The target is the 1,4-alpha-glucan branching enzyme GlgB, or a portion of it: MADHETKRTTDEDTIKKWCEERGGQPATVAATGSKNDPGLLRIDFDDSDKDPGLTIIHWSAFFEAMKENELEFVYQEHTKDGDISRFCKFVSKE

The starting design is a minibinder of 91 residues: QPKFLTVDIYADSSNDKILIVEVYDAKQKLLKKSSVEVEDTSKLSKKEQLKIGLKEAMKVLKEYPDYEVEGFTFLSDKHFQAVLFLKKKLQ

Predicted structure:
């Protein structure tokens, strides 16, 4: 598999390792949340400009929300230039 | 009708001449995908890519008139990627 192609996973250890190797932390966009819903899931990287609307949460809550919303993690290992990639997103399994 | 939408704007991972704009609903289901040709994303700053991507995003968002942009964030500096989040307009 080419390193610059995107991958999909729901494996929690894979997601956590990928994020931590890149300085990523589990987060939500708090404005999209409610009493029983942490909101839109994102990864907060330490090298990007931050929107004050991102809230760090525990991995356990993050993965619980992924499961409840039936999401997959789409991510890239390396860019086409061979650099470590921080590209990721969350998509519905449907 | 979803409570919010998100719009991902990012440089294509395989083609240096394409910026991608994708609209997602609150459950992260893809609603719309659009692209913009540029000369070379590797030669554009993140501010330049954001400007081009936002122009295309605003065109696409005309299809979603009940929503307004509330904020945005960059996800990565080296490979341009940004996310807009939109909320429903107050009546």
């Amino acid at each position: 598999m080419a390193d610059h192609e995107t991958k999909r996973t729901t494996d929690e250890d894979t997601i956590k390792k990928w994020c931590e190797e890149r300085g990523g932390q589990p987060a939500t966009v708090a404005a999209t949340g409610s009493k029983n819903d942490p909101g839109l899931l994102r990864i907060d990287f330490d090298d990007s400009d931050k929107d004050p609307g991102l809230t760090i949460i525990h991995w356990s809550a993050f993965f619980e929300a992924m499961k409840e919303n039936e999401l997959e993690f789409v991510y890239q290992e390396h860019t086409k230039d061979g650099d470590i990639s921080r590209f990721c997103k969350f998509v519905s399994k449907e | 009708q979803p409570k919010f939408l998100t719009v991902d704007i990012y440089a294509d991972s395989s083609n240096d001449k394409i910026l991608i704009v994708e609209v997602y609903d609150a459950k992260q289901k893809l609603l719309k995908k659009s692209s913009v040709e540029v000369e070379d994303t590797s030669k554009l700053s993140k501010k330049e890519q954001l400007k081009i991507g936002l122009k295309e995003a605003m065109k696409v968002l005309k299809e979603y008139p009940d929503y307004e942009v509330e904020g945005f964030t960059f996800l990565s500096d080296k490979h341009f990627q940004a996310v807009l989040f939109l909320k429903k307009k107050l009546q």

The site is a surface of target strands and loops, which the starting binder meets mostly with its own strands. Binder Phe4, Thr6 and Gln28 gather around target Leu40, while binder Tyr10 and Gln81 rest against target Phe87. Salt bridges link binder Asp8, Asp16, Glu22 and Lys46 to target Arg42, Lys80, Lys89 and Asp49, respectively. All structures here are computed, and each outcome is read from a model's assessment of the interface, not from a measurement. Each step makes one replacement in the parent, the best design up to that point.

Step 1 is K3T, in a loop near the binder's N terminus, where Lys3 only grazes target Ser34. The variant is level with the parent in silico. Thr3 makes no lasting contact with the target, which suggests that the lysine's length and charge contribute little at this edge of the site. Lys3 stays.

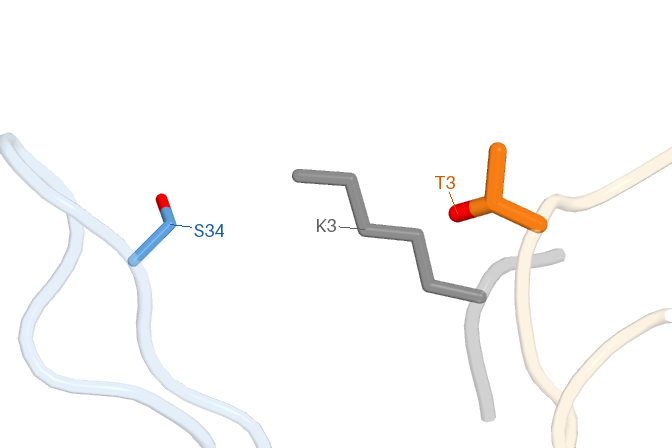
K3T beside target Ser34, with the old side chain in gray, the new one in orange and the target in blue. In every panel, a dashed line is a polar contact in that particular model; the discussion ignores those that don't recur across predictions.

Step 2, Q28S, shortens a binder loop residue that lies against target Leu40 and Leu71 and shares a main-chain hydrogen bond with target Ser92. In silico there is little to separate variant and parent. Ser28 has only glancing contact with target Leu40, Leu71, Val91 and Ser92. The glutamine's closer fit therefore seems dispensable in this background, but the replacement offers no advantage and is not kept.

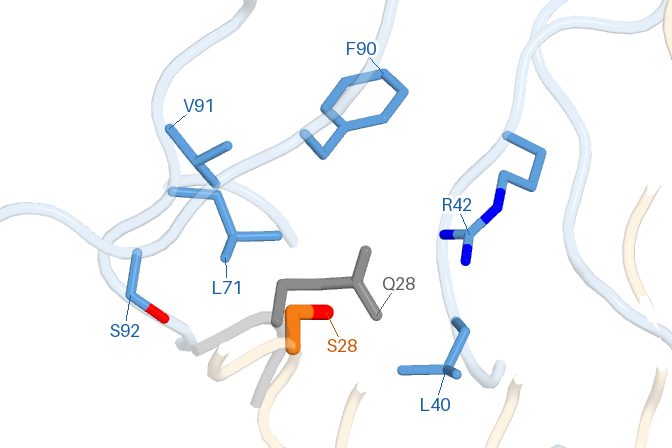
Q28S among target Leu40, Arg42, Leu71, Phe90, Val91 and Ser92.

In step 3, F4Y adds a hydroxyl to a ring on the binder's first strand that rests on target Thr32 and Leu40. The computed result is about the same as the parent's. Tyr4 covers the same target residues, so the shared aromatic ring probably does the work and the hydroxyl is merely tolerated. The parent retains Phe4.

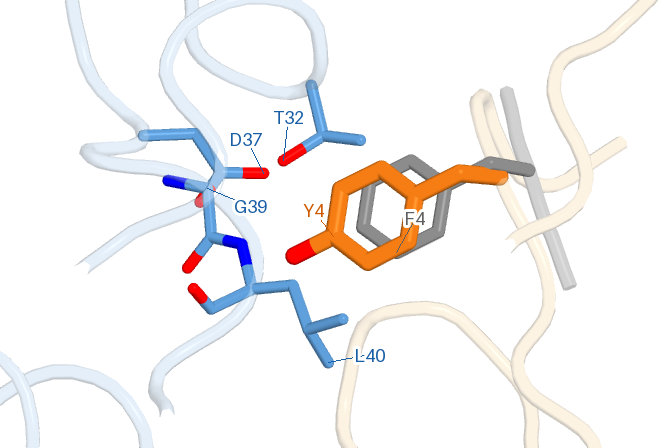
F4Y with target Thr32, Asp37, Gly39 and Leu40.

Step 4 makes K78P in the loop after the binder's fourth strand, where Lys78 has no consistent partner on the target. This variant outperforms the parent in silico and takes its place. Pro78 nestles against target Asp83 and Ser85. Elsewhere, binder Phe85 gains contact with target Thr32, and binder Asp16 loses its packing against target Lys80. Proline restricts the backbone and presents a compact ring, so it may hold the binder loop in a shape that fits the target loop opposite.

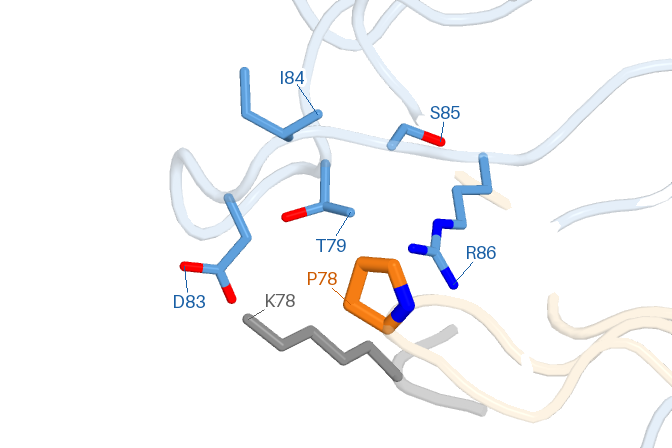
K78P next to target Thr79, Asp83, Ile84, Ser85 and Arg86.

Step 5 is F74V, on the binder's fourth strand, where Phe74 lightly brushes target Asp49 and Asp51. The variant underperforms in silico, and Phe74 remains. Val74 has no stable contact with the target. The loss of such faint contacts is a thin explanation, and the large ring may also help position this strand.

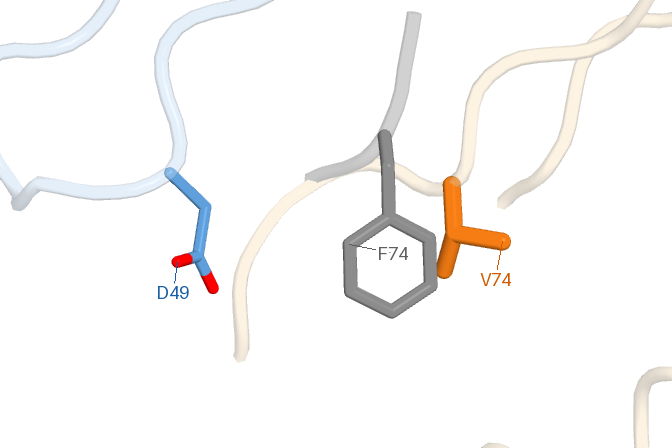
F74V near target Asp49.

Step 6, Y24I, moves to the binder's second strand. Tyr24 hydrogen bonds to target Lys89 and leans on target Val91. With isoleucine the design underperforms the parent in silico and is dropped. The model cannot place this variant reliably on the target, so no new contacts can be assigned. A plausible reading is that tyrosine suits this mixed patch by pairing a nonpolar ring with a polar tip, whereas isoleucine offers only a shorter hydrocarbon.

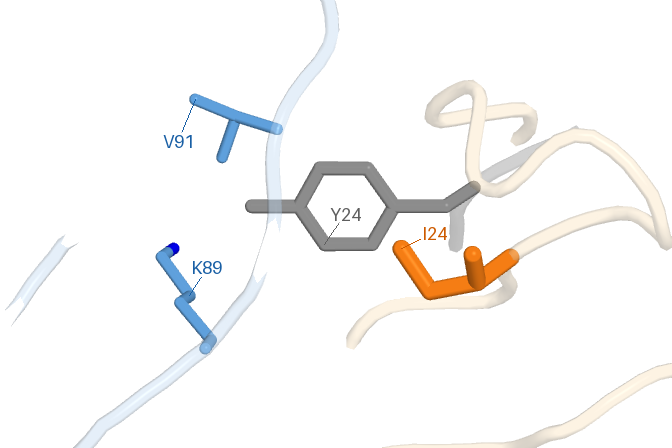
Y24I with target Lys89 and Val91.

In step 7 the replacement is S14E, at a binder loop position whose contact is a backbone hydrogen bond with target Lys80. In silico the variant outperforms the parent, and Glu14 is carried forward alongside Pro78. The bond to target Lys80 persists, while the longer side chain hydrogen bonds to target His4 and lies against target Glu5. The salt bridge from binder Lys46 to target Asp49, seen in the starting design, also reappears. Reaching the target's N-terminal segment apparently outweighs the cost of bringing a negative charge close to target Glu5.

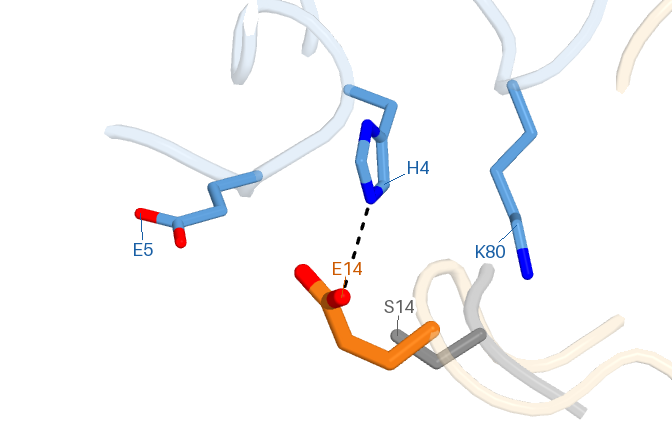
S14E alongside target His4, Glu5 and Lys80.

Step 8 tests T73R on the binder's fourth strand, where Thr73 hydrogen bonds to target Arg42 and sits against target Asp51. The replacement underperforms in silico and is set aside. Arg73 forms a salt bridge with target Asp51 and touches target Leu54, but the bond to target Arg42 is gone, as is the bridge between binder Lys46 and target Asp49. The new ion pair seems not to repay those losses, and a long cation may be a poor neighbor for the target's arginine.

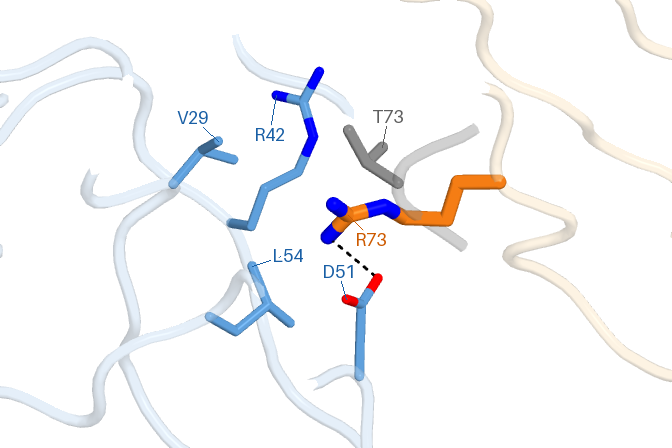
T73R amid target Val29, Arg42, Asp51 and Leu54.

Step 9 is D77M. Binder Asp77, in the loop beside Pro78, has a backbone hydrogen bond with target Arg86 and lies close to the like charge of target Asp47. Methionine underperforms aspartate in silico, leaving the parent unchanged. Met77 removes the charge conflict, but it only skims target Arg86 and no longer makes the hydrogen bond. Aspartate often stabilizes turns, and it may hold this loop in the shape that the bond requires.

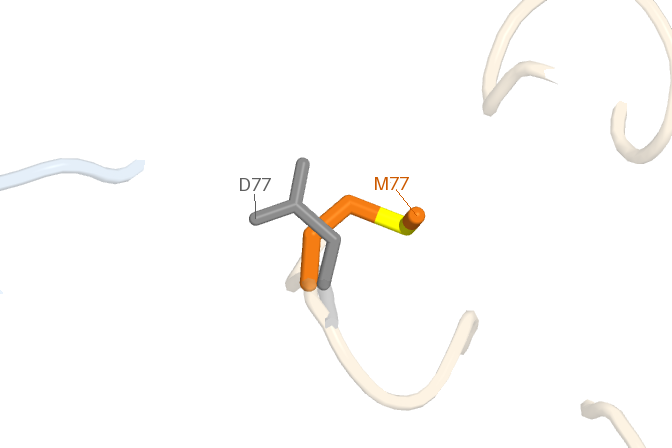
D77M on the binder, with no target residue near enough to be drawn.

Step 10, Q81E, falls on the binder's fifth strand, where Gln81 lies against target Phe87 and hydrogen bonds to the backbone of target Cys88. The variant underperforms by a wide margin in silico and is discarded. Glu81 scarcely reaches either target residue, and binder Lys46 loses its salt bridge to target Asp49. The two side chains are nearly identical in shape, but an amide can donate a hydrogen bond to a backbone carbonyl and a carboxylate cannot. That difference, with the cost of bringing a charge into a packed spot, is the likely cause.

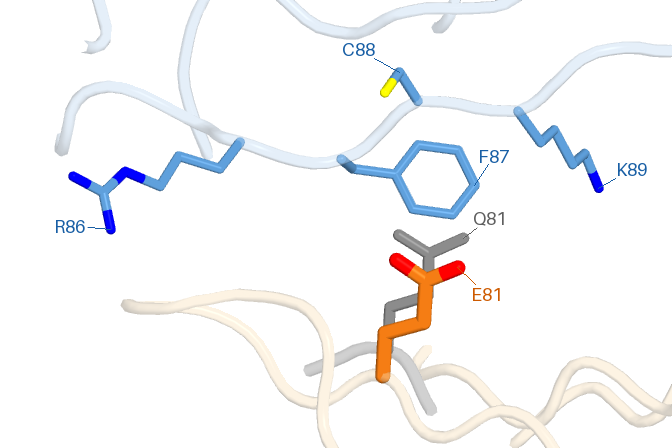
Q81E facing target Arg86, Phe87, Cys88 and Lys89.

Step 11 returns to binder Asp77 with D77G, removing the side chain near target Asp47 at the position that has a backbone hydrogen bond with target Arg86. In silico this design underperforms the parent severely, so Asp77 stays. No dependable arrangement of the complex emerges. Both glycine and methionine remove the charge and both fare worse, which is consistent with a structural role for aspartate. Glycine's extra flexibility may explain the larger drop.

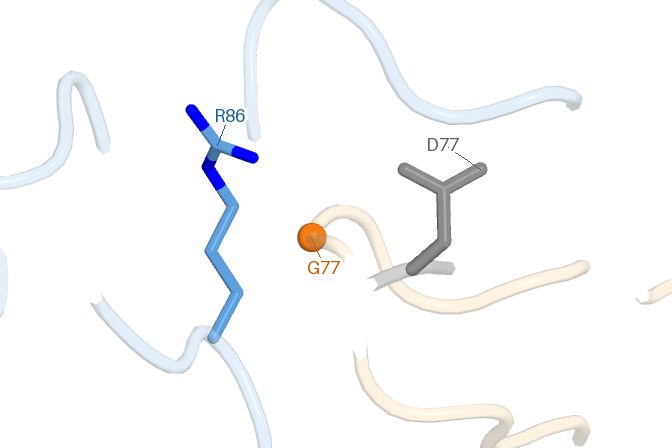
D77G laid onto the parent's pose, with target Arg86.

Step 12 is F85T, on the binder's fifth strand, where the Phe85 ring rests on target Thr32. The variant outperforms the parent by a large margin in silico and becomes the new parent. Thr85 hydrogen bonds to target Arg42, and binder Thr6 now does so too. Binder Phe72 gains a backbone hydrogen bond with target Asp51, and binder Gln28 trades its contact with target Leu40 for one with target Phe90. A small hydroxyl-bearing residue probably suits the target arginine better than a bulky ring does, and may let the neighboring binder strands settle into place.

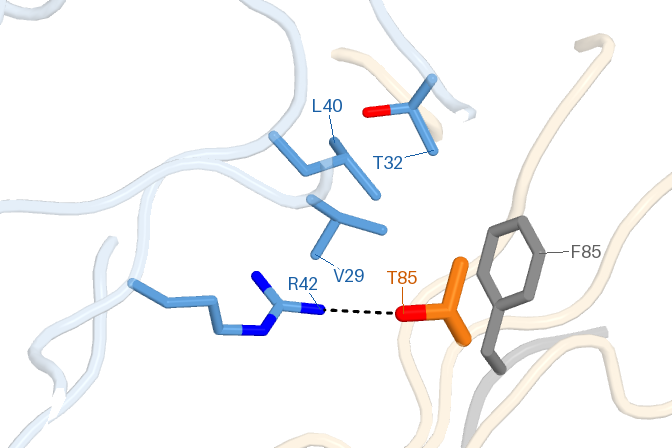
F85T with target Val29, Thr32, Leu40 and Arg42.

Step 13 makes the same exchange on the binder's fourth strand, F72T. Phe72 is hydrogen bonded to target Asp51, main chain to main chain. Here threonine underperforms in silico and is not adopted. Thr72 is left with marginal contact to target Asp51, and the bond from binder Thr6 to target Arg42 disappears. Although the pairing at position 72 runs through the backbone, a large side chain appears to help keep it aligned.

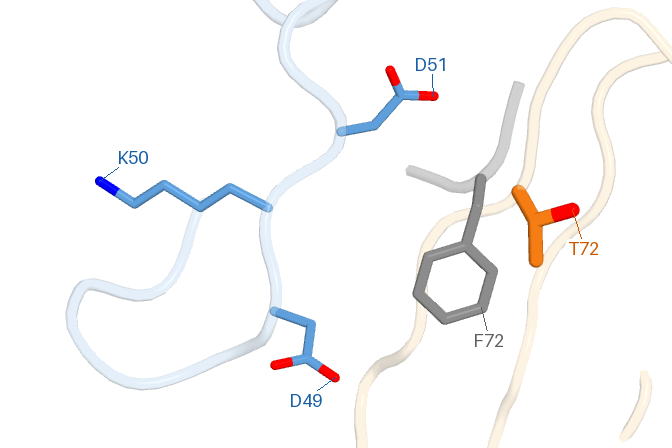
F72T opposite target Asp49, Lys50 and Asp51.

Step 14, K27Q, neutralizes a binder loop residue that has only slight contact with target Leu71 and Ser92. The design underperforms heavily in silico, and Lys27 is retained. Gln27 brushes the same target residues. Farther away, binder Phe4 and Thr6 come to rest on target Leu40, and Thr6 gives up its hydrogen bond to target Arg42. The local contacts do not explain a drop of this size, so the effect may be indirect.

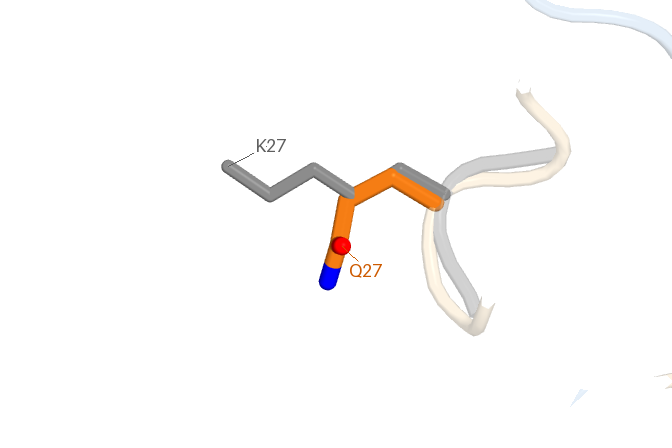
K27Q on the binder, with no target residue within drawing distance.

In step 15, P78E replaces the binder loop proline that sits against target Asp83. The result strongly underperforms the parent in silico and goes no further. Glu78 forms a salt bridge with target Arg86, but the binder shifts on the target. In the new position, binder Thr6, Asp8 and Ser13 engage target Leu40, Arg42 and Gln76, respectively. Meanwhile binder Glu14 loses its bond to target His4, and binder Tyr24 lets go of target Lys89 and Val91. Since proline ranks above both lysine and glutamate, loop shape probably matters more here than a charge of either sign.

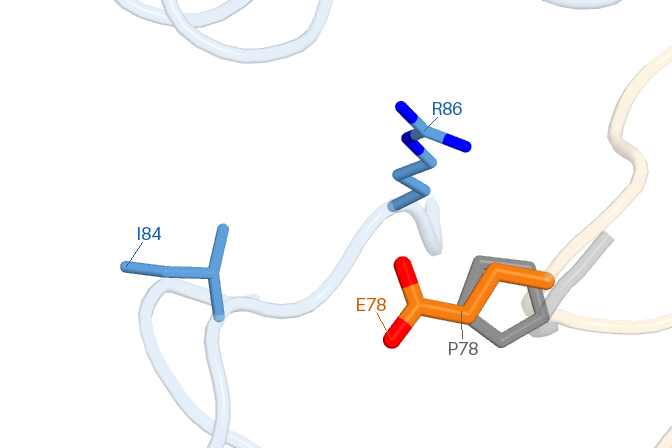
P78E with target Ile84 and Arg86, the parent binder laid onto the variant's pose.

Step 16 is F72W, again at the binder residue whose main chain pairs with target Asp51. Tryptophan outperforms phenylalanine in silico, and the variant becomes the parent. Trp72 keeps the main-chain pairing and spreads across target Asp49, Lys50 and Asp51. Further along the binder, Leu75 meets target Arg86, His79 hydrogen bonds to target Ser85, and Asp77 is once more near the like charge of target Asp47. The order of threonine, then phenylalanine, then tryptophan suggests that a broader ring supports this target loop better.

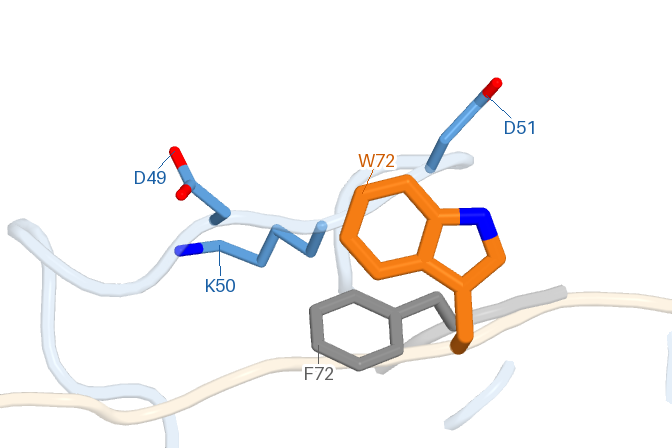
F72W opposite target Asp49, Lys50 and Asp51.

Step 17, F4S, revisits the binder's first strand, where Phe4 now rests on target Thr32. In silico the variant underperforms by a long way, and the parent stands. Ser4 makes only faint contact with target Leu40, and the binder adopts a different position. Binder Thr73, Leu75 and Asp77 pick up contacts with target Val29, Leu54 and Phe45, respectively. However, hydrogen bonds are lost from binder Tyr10 to target Lys89 and from binder Glu14 to target His4 and Lys80. With tyrosine tolerated earlier, the likely need is for a ring large enough to anchor this end of the interface.

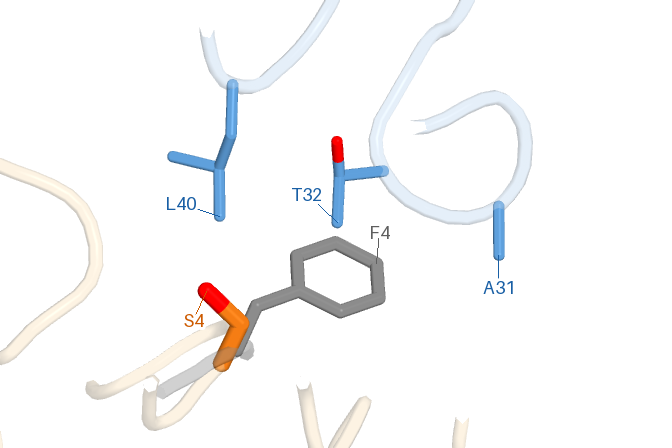
F4S near target Ala31, Thr32 and Leu40.

The best design overall is the variant from step 16, S14E + F72W + K78P + F85T. It far outperforms the starting design in silico, and its interface is predicted with confidence.

Its sequence is: QPKFLTVDIYADSENDKILIVEVYDAKQKLLKKSSVEVEDTSKLSKKEQLKIGLKEAMKVLKEYPDYEVEGWTFLSDPHFQAVLTLKKKLQ

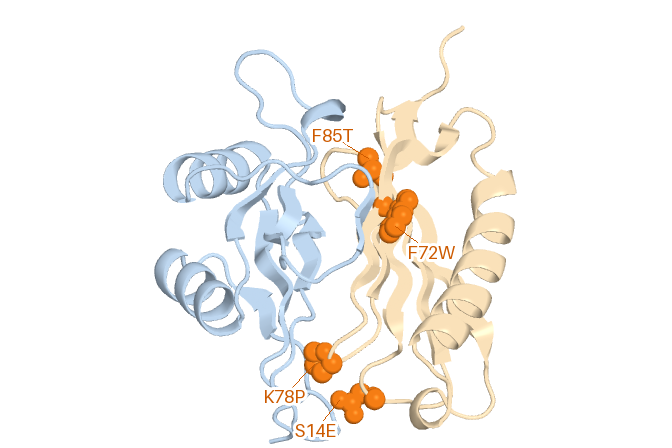
The final complex, with the target in pale blue, the binder in pale orange and the side chains of S14E + F72W + K78P + F85T as orange spheres.

For this target, the predictions favor a binder that combines aromatic packing with well-placed hydrogen bonds. On the binder's strands, they favor an aromatic ring at position 4 against target Thr32, tyrosine at 24 for target Lys89 and Val91, tryptophan at 72 along the target loop from Asp49 to Asp51, and phenylalanine over valine at 74. Target Arg42 is best served by small hydroxyl-bearing residues, as with binder Thr6 and Thr85, and the backbone of target Cys88 by the neutral amide of binder Gln81. In the binder's loops, the preferred residues are Glu14, which reaches target His4, Asp77 followed by Pro78, and, for less clear reasons, Lys27. Binder positions 3 and 28 each tolerate the smaller polar residue tried.

The predictions disfavor shrinking the binder's aromatics at 4, 24, 72 or 74, a bulky ring at 85, an acid at 81, and removing Asp77 merely to relieve its charge conflict. They also argue against arginine at 73 and glutamate at 78, where a new salt bridge comes at the expense of contacts already in place.